The target is a winged helix-turn-helix domain-containing protein from Parabacteroides.

Target sequence: MNTLSLKLSQSISQLYETLCQVGRSTFAELQRATNFQDTELCLALCSLMHENKVYQARISNTIYYILK

Starting minibinder sequence: MEETAEEVAKRLIKIGKENEDLEEAEEKVRAVLKEFGKDNEEKAFEALDKAIEILKKRKEEGEGDYLEASLEGFFLTLKAFLELLQ

Structure prediction before any mutation:
Amino acid sequence: MNTLSLKLSQSISQLYETLCQVGRSTFAELQRATNFQDTELCLALCSLMHENKVYQARISNTIYYILK
Amino acid sequence: MEETAEEVAKRLIKIGKENEDLEEAEEKVRAVLKEFGKDNEEKAFEALDKAIEILKKRKEEGEGDYLEASLEGFFLTLKAFLELLQ
């Protein structure tokens, strides 16, 4: 595992913990809570969604990311 | 229909706004991107990038609402999916 893959694994873990602590969040709320750059947040979200740990839902005209 | 990347991007945004079921919205967006990029995959990414750019610009200009801000994130994560899963 190279340095980039290790960093992504750490970002995924941090994002997961953030969702555990904060609950249902918009993309912008996750950016503020994690202080991740767009690319880092997108890849971590993509990974968690691919693993079926997080899903997107549109609620009252806003898209949220939610732990399964 | 011969469309530019910008015209396709506007269509993607319209699909996102019109479909409250995100699975249905994603299916429709993926279908549009597949058709537009059928001869050149880079065209699909160009259209997706343009959609993201339009939404970012509208937010910077104070014109976007919560749905549009949410759609920016939706398209960014879809782009990451397409890049990651190849």
């Amino acid at each position: 595992m190279n340095t980039l893959s290790l960093k992504l694994s750490q970002s995924i873990s941090q994002l997961y913990e953030t969702l555990c602590q904060v609950g249902r969040s918009t993309f912008a709320e996750l950016q503020r809570a994690t202080n991740f750059q767009d690319t880092e947040l997108c890849l971590a979200l993509c990974s968690l969604m691919h693993e079926n740990k997080v899903y997107q839902a549109r609620i009252s005209n806003t898209i949220y990311y939610i732990l399964k | 229909m011969e469309e530019t990347a910008e015209e396709v991007a506007k269509r993607l945004i319209k699909i996102g706004k019109e479909n409250e079921d995100l699975e249905e919205a994603e299916e429709k967006v993926r279908a549009v991107l597949k058709e537009f990029g059928k001869d050149n995959e880079e065209k699909a990414f160009e259209a997706l990038d343009k959609a993201i750019e339009i939404l970012k610009k509208r937010k910077e200009e104070g014109e976007g609402d919560y749905l549009e801000a949410s759609l920016e994130g939706f398209f960014l994560t879809l782009k990451a999916f397409l890049e990651l899963l190849q």

All the structures and binding outcomes described here were computed, and none was measured.

## Ser70 to Asn

Mutating Ser70 to Asn, in the binder's fourth helix, was predicted to be damaging. The serine lay against the target's Thr62 and Ile63 and hydrogen-bonded to the Ile63 backbone. The variant could not be placed reliably on the target, but a plausible reading is that the longer asparagine did not fit so close to a backbone. The starting design remained the baseline.

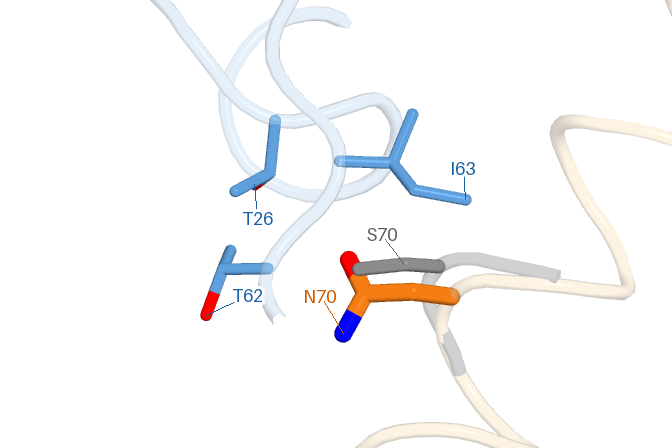
Ser70 to Asn near the target's Thr26, Thr62 and Ile63, with the old side chain gray, the new one orange and target residues blue. Here and below, any dashes link polar atoms that lie close in one sampled model; the description keeps to bonds found in a majority of the models.

## Gly73 to Trp

With Gly73 changed to Trp, the design was expected to be a much weaker binder. This glycine in the fourth helix only grazed the target's Phe27 and Tyr65, and no dependable pose emerged with tryptophan. Light contact need not mean much free space, and the large indole ring probably overfilled the gap. Gly73 stayed.

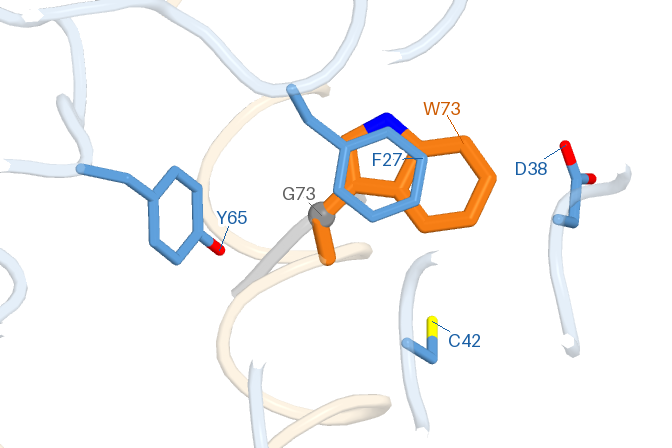
Gly73 to Trp, with the target's Phe27, Asp38, Cys42 and Tyr65.

## Phe74 to Lys

The neighboring mutation, Phe74 to Lys, was predicted to be damaging and was dropped. The ring had rested on the target's Gln56 and Ile63, both in strands. The variant's binding mode was uncertain, though a flexible, charged lysine would seem a poor substitute for a broad nonpolar surface.

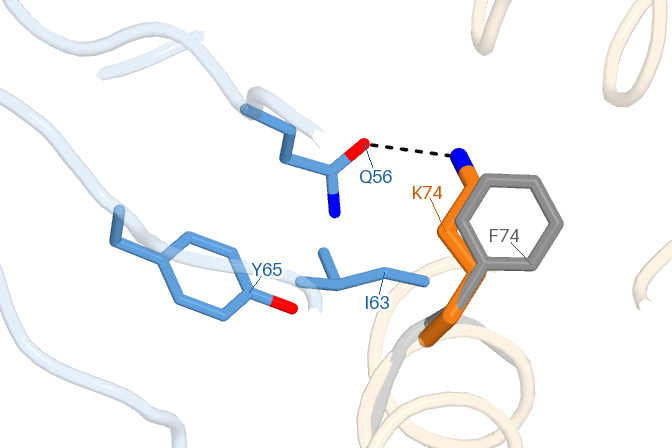
Phe74 to Lys beside Gln56, Ile63 and Tyr65 of the target.

## Thr77 to Ile

Changing Thr77 to Ile, further along the same helix, gave a variant expected to be a stronger binder. Threonine sat among the target's Phe27, Leu45 and Tyr65 and formed a hydrogen bond with Gln56. Isoleucine gave up that bond, kept the packing and also reached Met49. In such nonpolar surroundings, better filling was apparently worth more than the hydroxyl. This variant became the baseline.

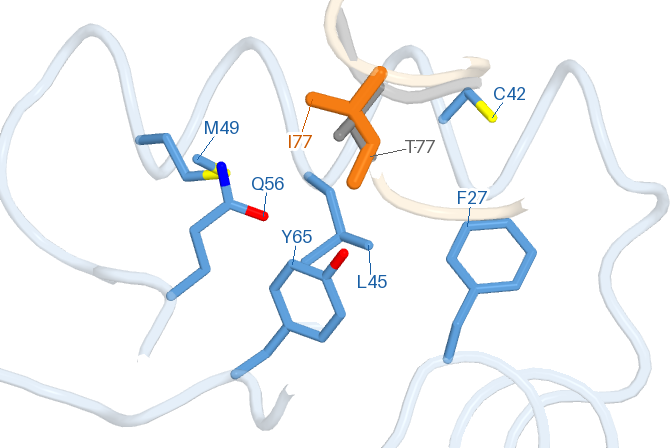
Thr77 to Ile among the target's Phe27, Cys42, Leu45, Met49, Gln56 and Tyr65.

## Lys17 to Arg

Lys17 to Arg, in the binder's first helix, was predicted to be tolerated, with no clear gain. Both residues made a backbone hydrogen bond with the target's Arg58, which may explain why the exchange mattered so little. A salt bridge absent from the current baseline also appeared between binder Lys56 and target Asp38. Lys17 was retained.

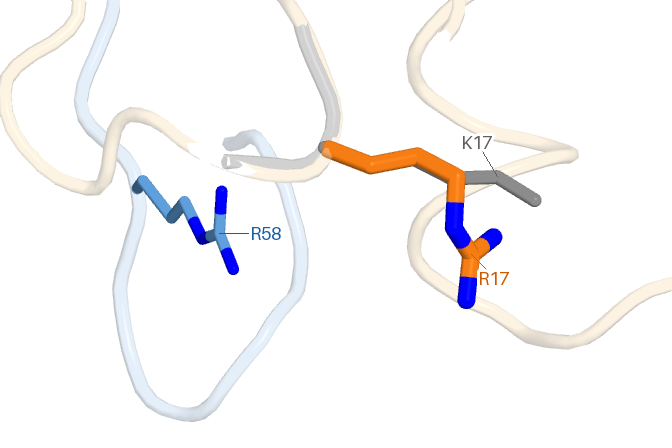
Lys17 to Arg next to the target's Arg58.

## Ser70 to Tyr

Replacing Ser70 with Tyr was predicted to be severely damaging, and the serine was kept. No trustworthy model of the complex was obtained. Together with the asparagine result, this suggested that the space beside the target's Thr62 and Ile63 suited a small residue able to hydrogen-bond at short range.

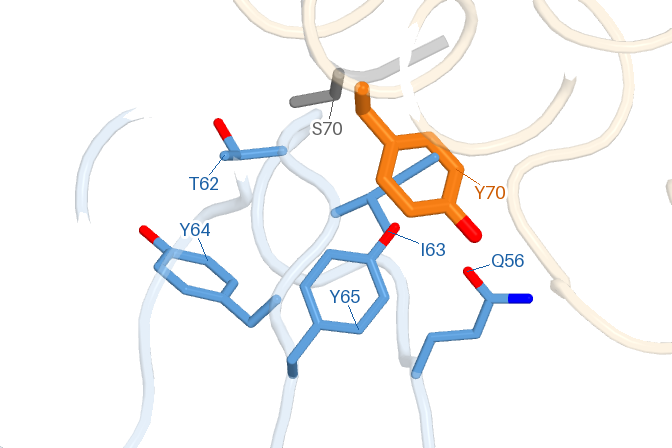
Ser70 to Tyr, laid onto the baseline pose, with the target's Gln56, Thr62, Ile63, Tyr64 and Tyr65.

## Leu76 to Tyr

The Leu76 to Tyr variant was expected to be a far weaker binder and was set aside. From the fourth helix, leucine contacted the target's Phe27 and Cys42. The variant's position on the target was unresolved, so the cause was uncertain, but a long, rigid ring may have been hard to accommodate there.

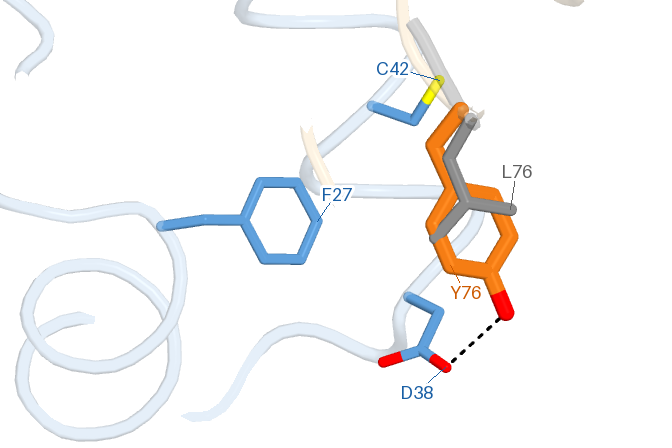
Leu76 to Tyr, with Phe27, Asp38 and Cys42 of the target.

## Leu22 to Pro

Leu22 to Pro, at the start of the binder's second helix, was predicted to be advantageous. Proline covered the same target residues as leucine: Gln56, Ala57, Arg58 and Ile63. Nearby, binder Glu20 gained a salt bridge with target Arg58, although binder Leu76 and Ile77 lost touch with target Cys42 and Met49, respectively. Proline is often well suited to a helix's first turn, and its rigidity may have steadied the preceding loop. The mutation joined the baseline.

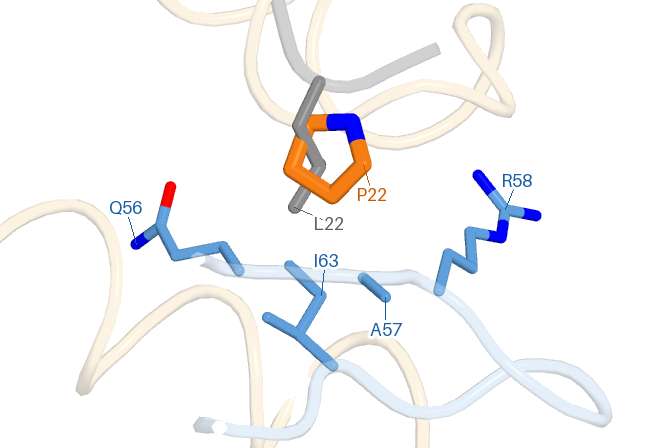
Leu22 to Pro against the target's Gln56, Ala57, Arg58 and Ile63.

## Glu26 to Ile, Leu67 to Phe and Gly73 to Ala

Combining Glu26 to Ile, Leu67 to Phe and Gly73 to Ala was predicted to be highly damaging. In the baseline, Glu26 of the second helix brushed the target's Gln56, and Gly73 made only slight contact. Leu67 of the fourth helix did more, lying against the target's Arg58 and Asn61 and sharing a backbone-to-backbone hydrogen bond with the latter. The variant had no reliable pose, and this result alone could not assign blame. None of the mutations was carried forward.

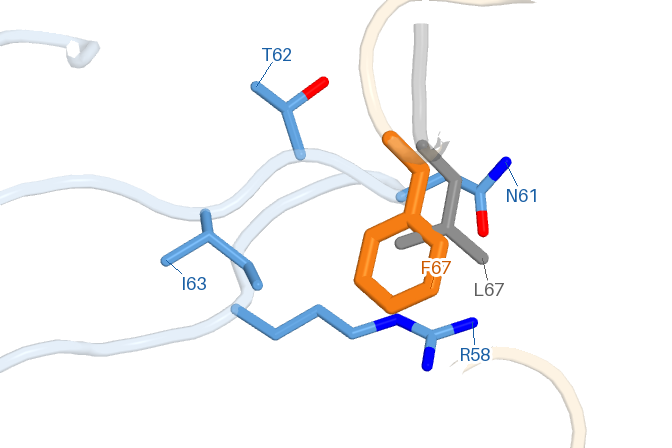
Leu67 to Phe, laid onto the baseline pose, with the target's Arg58, Asn61, Thr62 and Ile63.

## Tyr66 to Ser

A design carrying Tyr66 to Ser, near the start of the fourth helix, was expected to be a stronger binder. Despite its size, tyrosine had hardly engaged the target's Asn61 and Thr62. Serine hydrogen-bonded to Thr62 and to the Asn61 backbone. Binder Asp65 also gained a hydrogen bond to Asn61, while binder Asn19 lost its backbone bond with target Arg58. The short side chain probably placed its hydroxyl where this polar target loop could use it. Ser66 entered the baseline.

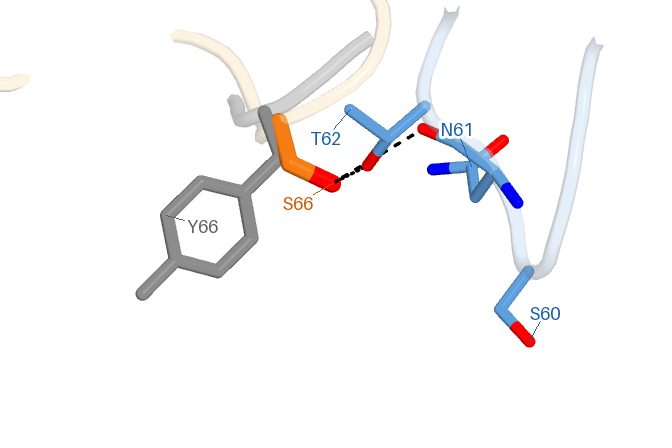
Tyr66 to Ser beside the target's Ser60, Asn61 and Thr62.

## Leu67 to Phe

On its own, Leu67 to Phe was predicted to be strongly damaging. Phenylalanine still touched the target's Arg58, Asn61 and Ile63, but the backbone-to-backbone bond with Asn61 disappeared, as did the bonds from binder Asp65 and Ser66 to that residue. Binder Pro22 also left target Ile63. A restored bond from binder Asn19 to target Arg58 and contact between binder Phe81 and target His50 did not compensate.

The ring seemed to wedge the target loop away, which may also have contributed to the earlier triple variant's result. Leu67 stayed.

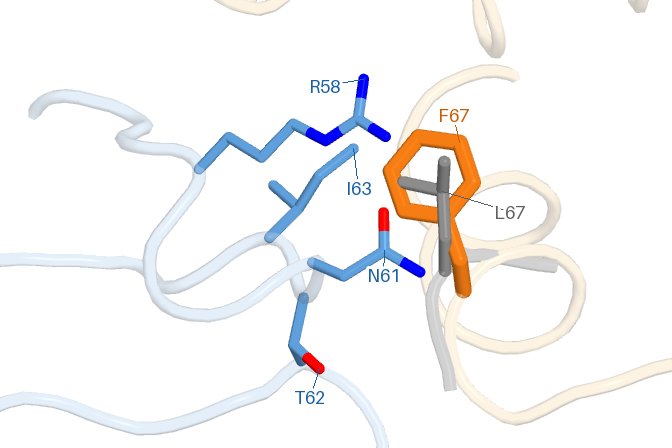
Leu67 to Phe among Arg58, Asn61, Thr62 and Ile63 of the target.

## Phe81 to Tyr

Phe81 to Tyr, late in the fourth helix, was predicted to be tolerated. Either ring lay against the target's Cys46, and the added hydroxyl found no evident partner. Binder Asn19 regained its backbone bond with target Arg58, but with no overall advantage the baseline kept Phe81.

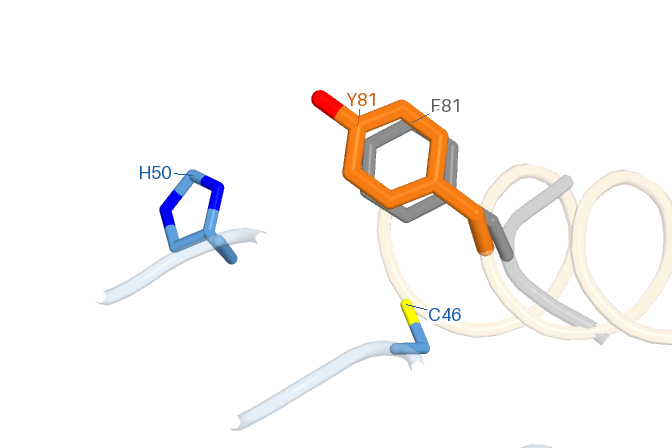
Phe81 to Tyr near the target's Cys46 and His50.

## Gly73 to Ala, Leu76 to Lys and Leu78 to Glu

Together, Gly73 to Ala, Leu76 to Lys and Leu78 to Glu, all in the fourth helix, were predicted to be advantageous. Alanine made firmer contact with the target's Phe27 than glycine had. Lysine exchanged leucine's contact with Phe27 for a salt bridge to target Asp38. Position 78 had no consistent target contact before or after. Elsewhere, binder Ile77 reached target Cys46 and Met49, and binder Glu23 hydrogen-bonded to the backbone of target Gln56, while binder Ser70 lost contact with target Thr62.

A methyl group may have filled a gap too small for tryptophan, and the positive charge plausibly complemented the aspartate, but no single mutation could be credited. All three passed into the baseline.

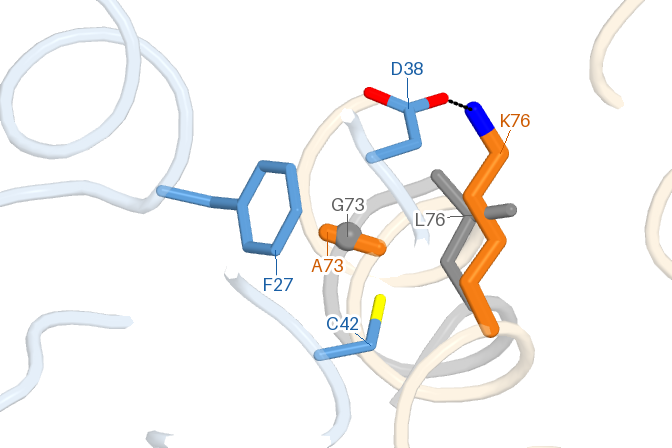
Leu76 to Lys and Gly73 to Ala, with the target's Phe27, Asp38 and Cys42.

## Ile77 to Tyr

Mutating Ile77 to Tyr produced a variant expected to be a much weaker binder. Isoleucine had been nestled among the target's Phe27, Cys42, Leu45, Cys46, Met49 and Tyr65, whereas tyrosine kept only Leu45, Cys46 and Met49. Binder Glu23 lost its bond to target Gln56, though binder Gly16 gained a backbone bond with target Arg58. The pocket that favored isoleucine over threonine apparently could not seat a long, flat ring. Ile77 was kept.

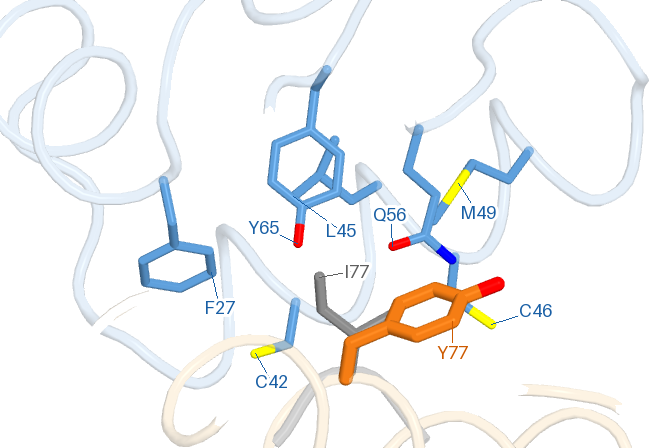
Ile77 to Tyr among the target's Phe27, Cys42, Leu45, Cys46, Met49, Gln56 and Tyr65.

## Pro22 to Gln

Pro22 to Gln was predicted to be damaging. Glutamine preserved proline's packing and added hydrogen bonds to the target's Gln56 and Arg58. Binder Gly16 also bonded to Arg58, and binder Ala80 met target Cys46. However, binder Lys17 and Glu20 lost their links to Arg58, and binder Glu23 lost its bond to Gln56. The new bonds seemed to come at the cost of a network that proline had supported, and the baseline was unchanged.

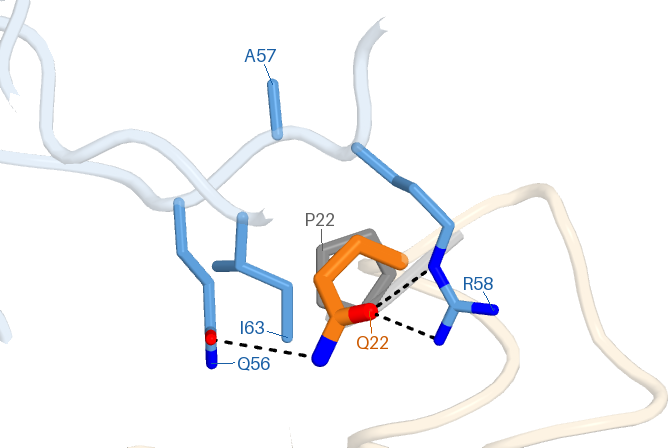
Pro22 to Gln against the target's Gln56, Ala57, Arg58 and Ile63.

## Lys17 to Tyr, Asn19 to Trp and Lys76 to Ile

The variant with Lys17 to Tyr, Asn19 to Trp and Lys76 to Ile was expected to be a far weaker binder. Lys17 had made a backbone bond with the target's Arg58, Asn19 in the adjoining binder loop had skimmed that residue, and Lys76 had paired with target Asp38. No credible pose was found. Crowding around Arg58 or removal of the charge pair could have been responsible, and all three mutations were discarded.

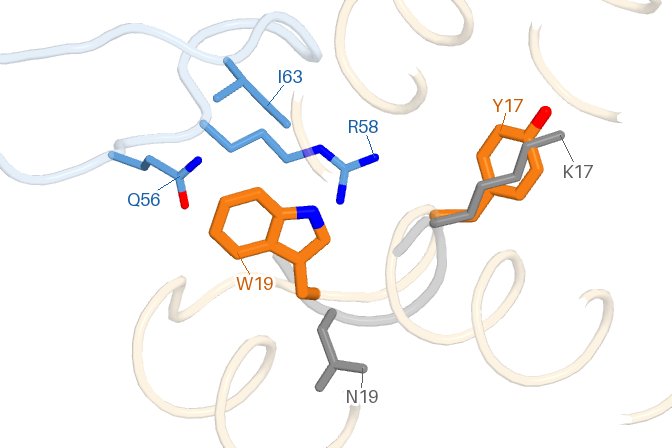
Asn19 to Trp and Lys17 to Tyr, with the target's Gln56, Arg58 and Ile63.

## Leu67 to Lys, Phe74 to Ala and Lys76 to Arg

Making Leu67 to Lys, Phe74 to Ala and Lys76 to Arg at once was predicted to be damaging. Lys67 still touched the target's Asn61 but lost the backbone bond to it and the contact with Arg58. Ala74 only grazed target Ile63 and Tyr65, where the ring had covered Gln56 and Ile63. Arg76 preserved the salt bridge to target Asp38.

Binder Lys17 and Ser66 also lost their backbone bonds to target Arg58 and Asn61. Binder Glu20 traded its salt bridge with Arg58 for a backbone bond, and binder Phe81 reached target His50. Positions 67 and 74 were the likelier culprits, though their effects could not be separated. The baseline stood.

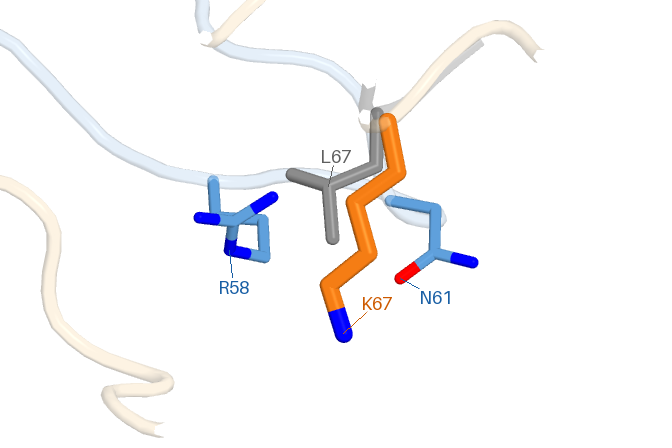
Leu67 to Lys beside the target's Arg58 and Asn61.

## Leu84 to Phe

Near the binder's C-terminus, Leu84 to Phe was predicted to be tolerated. Leucine contacted the target's Leu43 and Cys46. Phenylalanine kept only Leu43, while binder Leu85 picked up target Cys46 and His50. The packing appeared to be redistributed without net benefit, so Leu84 remained.

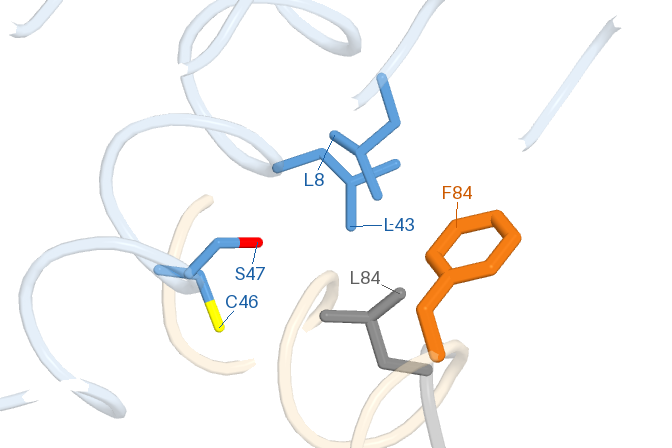
Leu84 to Phe, with the target's Leu8, Leu43, Cys46 and Ser47.

## Pro22 to Asp

With Pro22 changed to Asp, the design was expected to be a weaker binder. Aspartate formed a salt bridge with the target's Arg58 and a hydrogen bond to its backbone, but no longer touched Ala57. Binder Gly16 and Ser70 gained contacts with target Arg58 and Thr62, respectively. As with glutamine, though, binder Lys17, Glu20 and Glu23 lost their polar links to the target. The new charge pair seemingly just displaced an existing one, and Pro22 was retained.

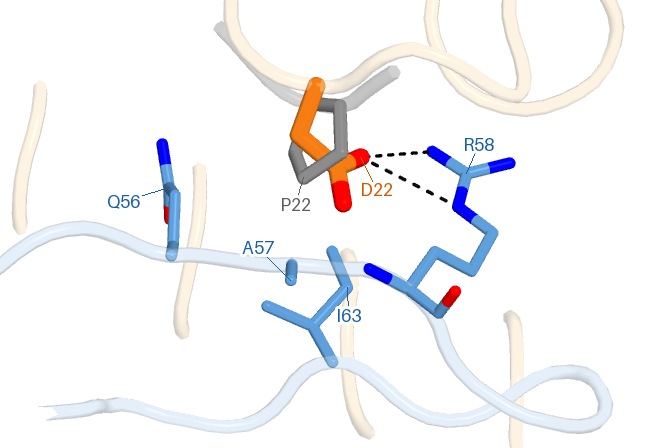
Pro22 to Asp against Gln56, Ala57, Arg58 and Ile63 of the target.

## The resulting design

The best design carried Leu22 to Pro, Tyr66 to Ser, Gly73 to Ala, Leu76 to Lys, Thr77 to Ile and Leu78 to Glu. It was expected to be a much stronger binder than the starting design, and its interface was modelled with confidence.

Final sequence: MEETAEEVAKRLIKIGKENEDPEEAEEKVRAVLKEFGKDNEEKAFEALDKAIEILKKRKEEGEGDSLEASLEAFFKIEKAFLELLQ

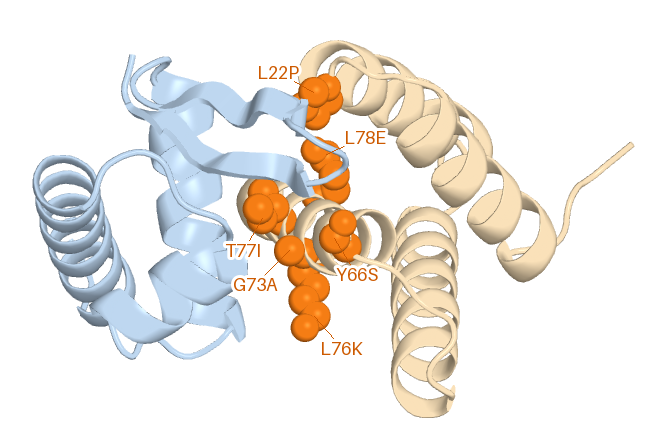
The final complex, with the target pale blue, the binder pale orange and side chains that differ from the start as orange spheres.

## What the target wants from a binder

The predictions favored a closely fitted nonpolar face on the binder's fourth helix. Ile77 filled the pocket bounded by the target's Phe27, Cys42, Leu45, Cys46, Met49 and Tyr65, and binder Phe74 covered target Gln56 and Ile63. Binder Ala80, Phe81 and Leu84 extended the face along target Cys42, Leu43 and Cys46, with tyrosine tolerated at 81 and phenylalanine at 84. A small residue at 73, facing target Phe27, and a positive one at 76, facing target Asp38, were also favored, although their benefit was seen only in combination.

Along the target's Asn61 to Ile63, the predictions favored serines at binder positions 66 and 70 for short-range hydrogen bonds, with Leu67 preserving the backbone pairing. Beside the target's Gln56 to Arg58, they favored proline at binder position 22, surrounded by polar contacts from Lys17, Glu20, Glu23 and Glu26.

They disfavored aromatic rings at binder positions 67, 70, 73, 76 and 77, asparagine at 70, lysine at 74, and polar replacements at 22 that gained bonds of their own while their neighbors lost theirs.